# Tuning a nanobody against ArsR

The target is the regulatory protein ArsR from Rhodomicrobium: MGKLDRTGGPKTDVAAGRGPVQAANMLRALANPHRLQILRLLDQAPHTVMDLCERLSLRQSLASQHLARLRLDGIVAAERQGHHVLYSLSNARARAILDILDVERPASPGSTRRGRAAEALDSRA

The starting nanobody, numbered sequentially along its chain: EVQLVESGGGVVQPGGSLRLSCAASGFIFSNATNYWYRQAAGIERELIASINHRGHTRYVDSVKGRFTISRDNSENTMYLQMNSLRAEDTGLYYCTANVFKGMDSPNDAKMYWGQGTLVTVSS

A model of the two together, with the target as the first chain:
Amino acid sequence: MGKLDRTGGPKTDVAAGRGPVQAANMLRALANPHRLQILRLLDQAPHTVMDLCERLSLRQSLASQHLARLRLDGIVAAERQGHHVLYSLSNARARAILDILDVERPASPGSTRRGRAAEALDSRA
Amino acid sequence: EVQLVESGGGVVQPGGSLRLSCAASGFIFSNATNYWYRQAAGIERELIASINHRGHTRYVDSVKGRFTISRDNSENTMYLQMNSLRAEDTGLYYCTANVFKGMDSPNDAKMYWGQGTLVTVSS
């Protein structure tokens, strides 16, 4: 609180990417249904652009644009694996936000095994 | 330091089974996403199975129904149960992890690789 109460606060927090502008930019990057779907898949496993297009029924140009936005904001990383580029989730805050969104889903009947079993059936179907 | 050590590879006949293990250290195991990759001779590595920090699993089509990835957070160990093995499953199997080190900056995750364990399926 004290260090950030005034304009011109410590540049260290801004340089480390934790200032209000950087936080808002990350939230804007997440505020899109396609990007949220992409991130949920990347949270499960690395994917190529073509994998994402197939699983989400997206055109390649659109998926590439979303991945470029997420990469620019440091939310996903790209790594070359032979002839393919694999994208993965690379931002702990983004992953935490995704976890919070999933935690708000209603519990399945049977309570103690609800989250894992229900999610597993969804992802494996 | 991050370490991933695979074990359980070997020679098996078609139709047989093997269980691979990956012992992990140097990071918060339950917070990582873990993967198995395989590499046949002369071919690029391919992702075959994954399990994320919430326990969600994914498989490529060629192994669905035959392979099961799992993890034991109390033992810091990931497993790959491989059933109904085929000749095309022959290769070097790598355990990997996407390790998140903090929450304070972008691109704060890093992929780590084990050295691989050889699986040979032959009659």

All structures here are modelled, and their binding is predicted rather than measured.

## The CDR3 and CDR2 contacts

The binder's Phe100, in CDR3, rests against target residues Leu89, Ser90, Asn91, Ala92 and Arg95. What does the larger ring of F100W do?

Result: Computed binding drops sharply, and the variant cannot be placed reliably on the target. Tryptophan may be too bulky here. The starting sequence remains the working design.

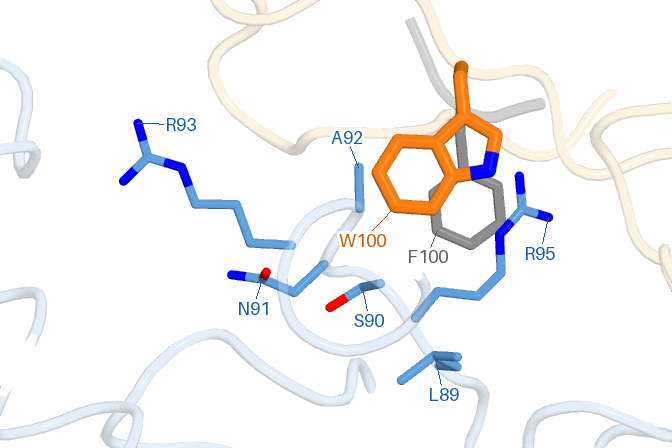
F100W by target Leu89, Ala92 and Arg95, with the old side chain gray, the new one orange and target residues blue. Each close-up shows one of several predicted models, with close polar atoms joined by dashes; a bond that most other predictions lack is treated as absent in the text.

In CDR2, the binder's His56 only grazes target Gln44. How does the longer, positive side chain of H56R fare?

Result: Predicted binding is stronger, and H56R joins the working design. Arg56 hydrogen-bonds through its backbone to target Gln44 and forms a salt bridge with target Glu104, so reach and charge may help. Binder Ser50 gains a bond to target Gln44, while binder Arg54 and Asp108 lose their links to target Asp99 and Ala92, respectively.

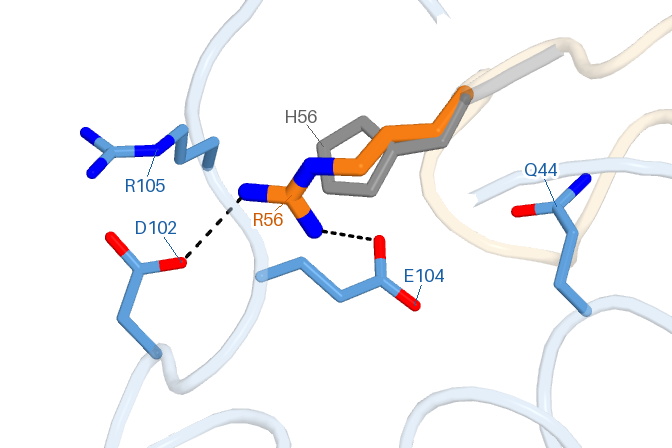
H56R near target Gln44, Asp102, Glu104 and Arg105.

The binder's Ser50 now hydrogen-bonds to both the backbone and side chain of target Gln44. What follows from the hydrophobic swap S50L?

Result: The variant ranks far lower, with no dependable binding arrangement. Leucine adds bulk and has no hydroxyl, which probably disrupts a close polar contact.

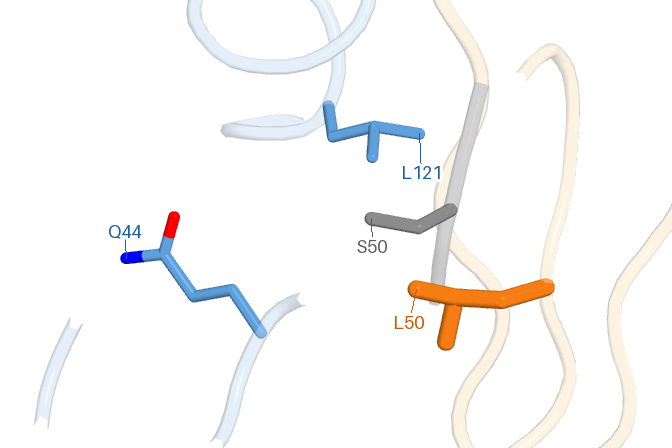
S50L with target Gln44 and Leu121.

How does the target patch of Leu89 to Ala92 and Arg95 take F100Q, which replaces the binder's ring there with a flexible amide?

Result: Predicted affinity is much lower, and the nanobody's position becomes uncertain. Glutamine likely lacks the broad nonpolar face needed to cover this patch.

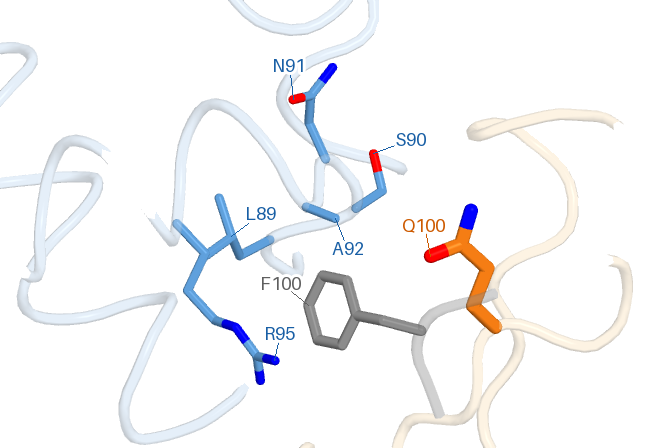
F100Q beside target Leu89 to Ala92 and Arg95.

The binder's Asp104, in CDR3, makes only slight contact with target Arg93. What happens when D104Y trades its charge for a ring?

Result: The edit is predicted to impair binding severely, and no credible complex emerges. So light a contact does not explain the loss, though the acid may be attracted to nearby target arginines.

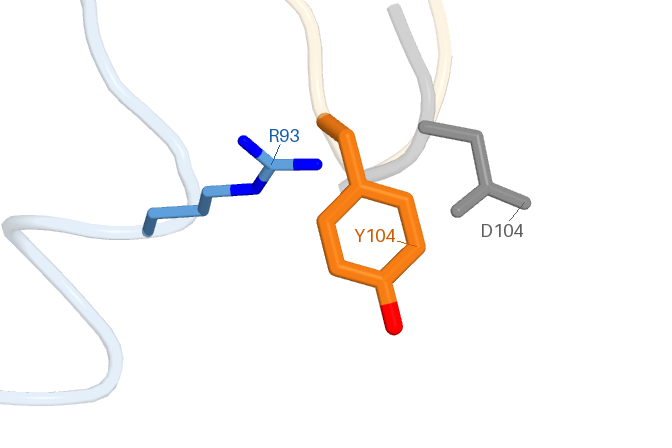
D104Y next to target Arg93.

F100Y adds a hydroxyl to the binder's ring where it meets target Leu89 to Ala92 and Arg95. What difference does that make?

Result: Computed binding goes down steeply, leaving no reliable placement. The ring's tip may sit where a hydroxyl has no room or no bonding partner.

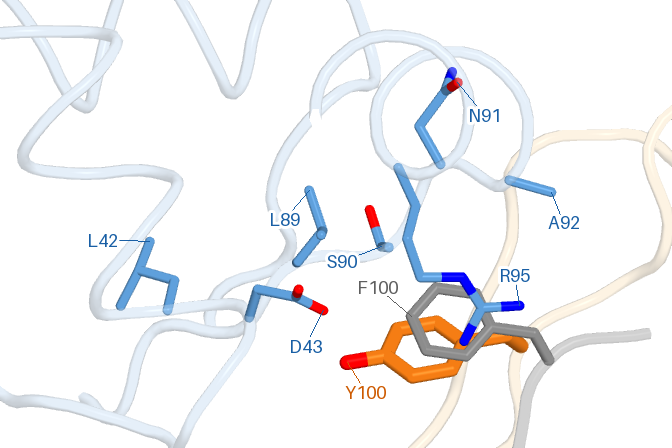
F100Y among target Leu42, Asp43, Leu89 and Arg95.

Against the same target patch, what is the effect of F100P, which replaces the binder's phenylalanine with rigid proline?

Result: Predicted binding is far weaker, and the bound geometry is unresolved. Proline offers less packing surface and may also bend CDR3 out of shape.

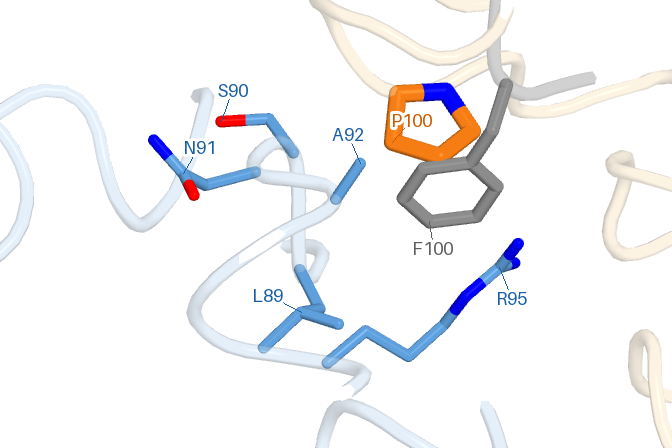
F100P facing target Leu89 to Ala92 and Arg95.

## Around the target's Arg95 and Asp43

The binder's Asn31, in CDR1, hydrogen-bonds to target Arg95 through both backbone and side chain. Where does N31Y rank?

Result: It ranks far below the working design, without a trustworthy fit. Tyrosine probably cannot put a hydrogen-bond acceptor where the short amide does.

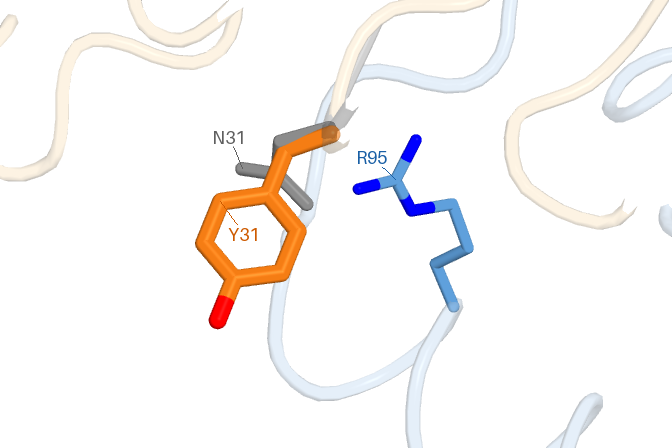
N31Y beside target Arg95.

In CDR2, the binder's His53 lies against target Arg95 and Asp99 and hydrogen-bonds to the latter. What comes of H53T, which is smaller but still polar?

Result: Predicted affinity falls a long way, and the interface is no longer well defined. Threonine may be too short to reach target Asp99 while covering Arg95.

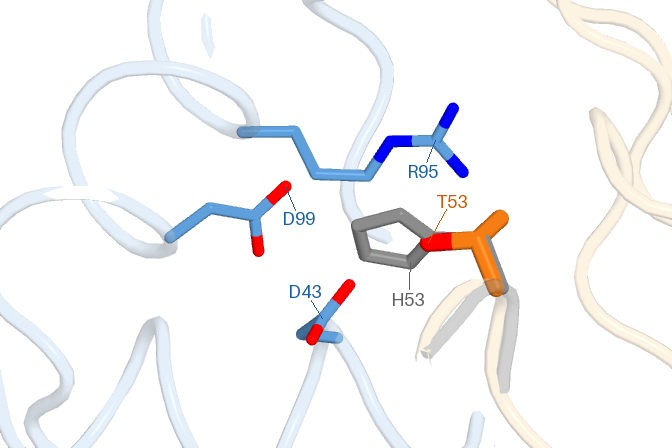
H53T with target Asp43, Arg95 and Asp99.

N31L replaces the binder's amide, bonded to target Arg95, with a nonpolar group of similar size. How does computed binding respond?

Result: It goes down heavily, and no convincing complex forms. With tyrosine faring likewise, the amide's hydrogen bond seems to matter beyond size alone.

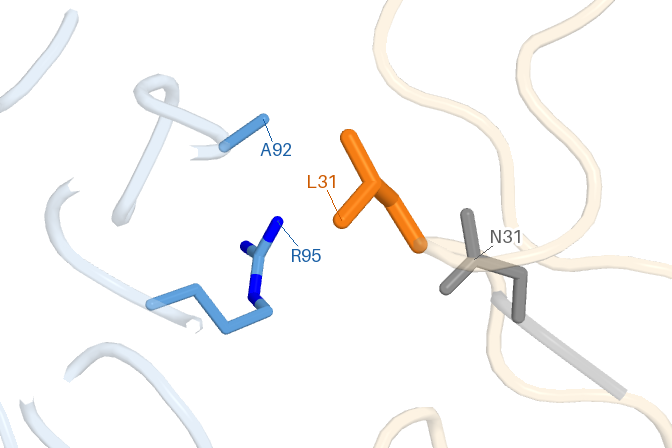
N31L near target Ala92 and Arg95.

The binder's Thr33, in CDR1, just brushes target Asp43, Gln44 and Arg95. What does the bulkier T33Y do?

Result: Computed binding goes up, and T33Y joins H56R in the working design. Tyr33 hydrogen-bonds to target Asp43 and nestles against Asp43, Leu89 and Arg95, apparently filling space that threonine leaves open. Binder Arg54 gains salt bridges to target Asp43 and Asp99, and binder Arg45 bonds to target Gln81, while binder Asn52 loses a bond to target Asp43.

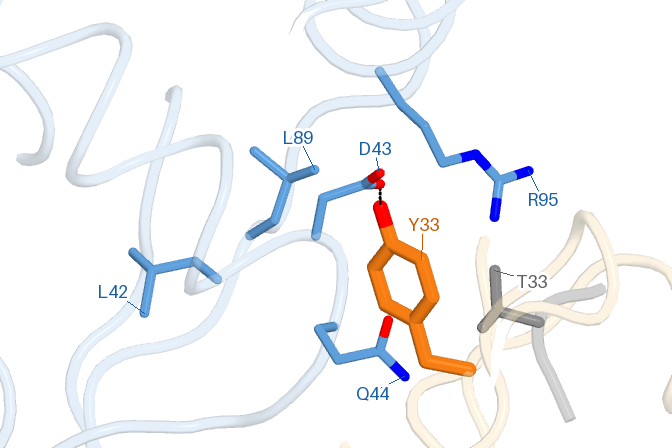
T33Y among target Asp43, Gln44, Leu89 and Arg95.

## CDR2 beside the target's Gln44

In the current model, the binder's Arg56 retains only its backbone hydrogen bond to target Gln44. Does R56K, another positive residue, change anything?

Result: Predicted binding is about the same, so Arg56 stays. Lys56 keeps the backbone bond, which may explain the tolerance, although it sits near the like charge of target Arg40 and binder Arg45 loses its bond to target Gln81.

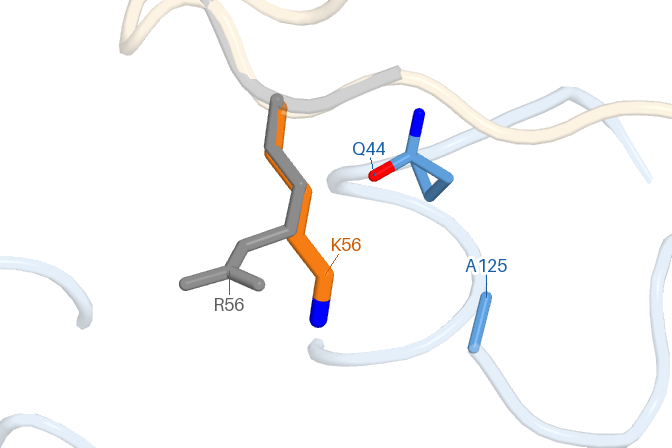
R56K with target Gln44 and Ala125.

The binder's Asn52 now only skims target Asp43 and Gln44. What does the ring introduced by N52H bring?

Result: The variant ranks about level and is not kept. His52 touches and hydrogen-bonds to target Asp43, and contacts appear elsewhere with target Glu79, His84 and Ser88. Losses may offset these gains: binder Arg54 gives up its salt bridges to target Asp43 and Asp99, and binder Asn31 a bond to target Arg95.

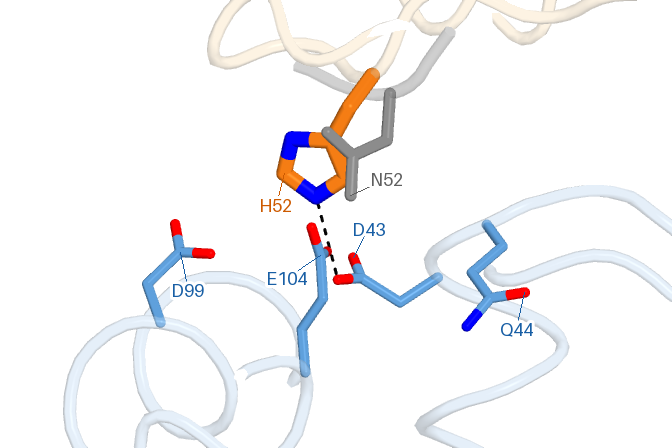
N52H near target Asp43, Gln44, Asp99 and Glu104.

## CDR3 along the target's strands and loops

The binder's Met111 leans on target Pro46 and Glu79. How does the shorter, branched side chain of M111L compare?

Result: The edit is predicted to improve binding and enters the working design. Leu111 stays against target Pro46 and hydrogen-bonds through its backbone to target Glu79. Binder Asp104 gains a salt bridge to target Arg93, while binder Ala109 lets go of target Ser90. The less flexible leucine may seat the loop more favorably.

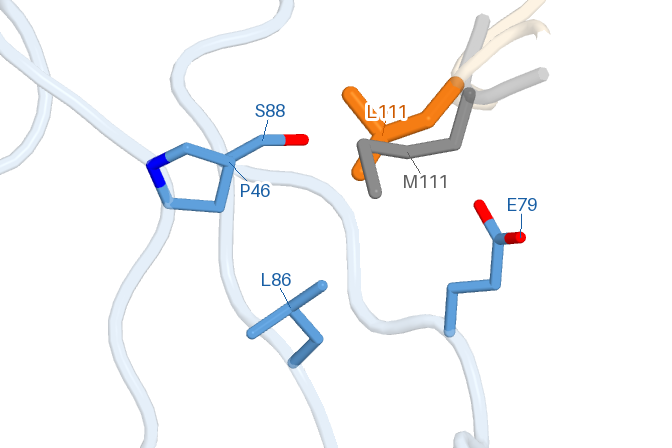
M111L beside target Pro46, Glu79, Leu86 and Ser88.

The binder's Phe100 still covers target Leu89 to Ala92 and Arg95. What happens with F100L, hydrophobic but without a ring?

Result: Predicted affinity is lower, though the fall is milder than for the other replacements here, and Phe100 stays. Leu100 touches the same target residues but probably fills the space less fully. Binder Lys101 gains backbone bonds to target Ser90 and Ala92, while binder Asn31, Asn52 and Asp104 lose polar links to target Arg95, Asp43 and Arg93, respectively.

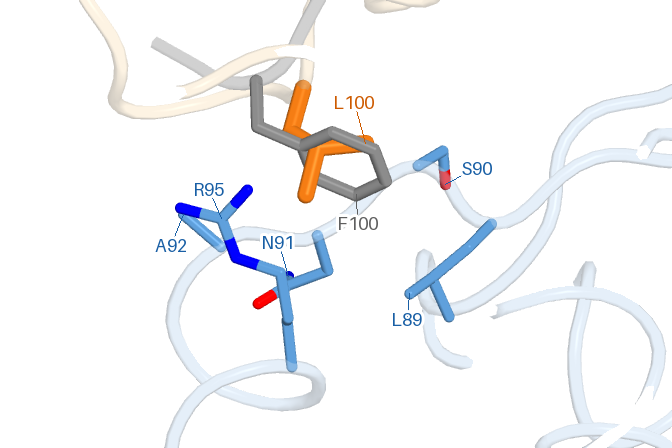
F100L against target Leu89 to Ala92 and Arg95.

## The whole interface

The best design carries T33Y+H56R+M111L and ranks far higher than the start: EVQLVESGGGVVQPGGSLRLSCAASGFIFSNAYNYWYRQAAGIERELIASINHRGRTRYVDSVKGRFTISRDNSENTMYLQMNSLRAEDTGLYYCTANVFKGMDSPNDAKLYWGQGTLVTVSS

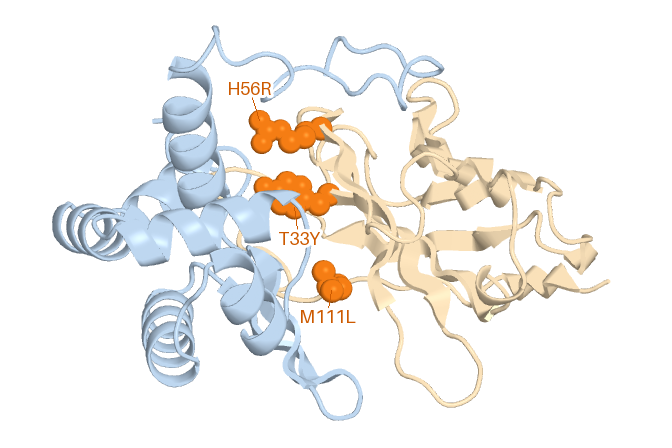
The final complex, with the target pale blue, the binder pale orange and side chains that differ from the start as orange spheres.

The predictions favor phenylalanine at binder position 100, covering target Leu89 to Ala92 and Arg95. Around it they favor specific polar partners: the Asn31 amide for target Arg95, the His53 ring for target Arg95 and Asp99, the small Ser50 hydroxyl for target Gln44, and acidic Asp104 for target Arg18 and Arg93.

Computed binding also benefits from tyrosine at binder position 33, reaching target Asp43, and leucine at 111, against target Pro46. Binder position 56 does about equally well with arginine or lysine, and 52 with asparagine or histidine.

On the binder, the predictions argue against larger, more polar or non-aromatic residues at 100, tyrosine or leucine at 31, leucine at 50, threonine at 53 and tyrosine at 104.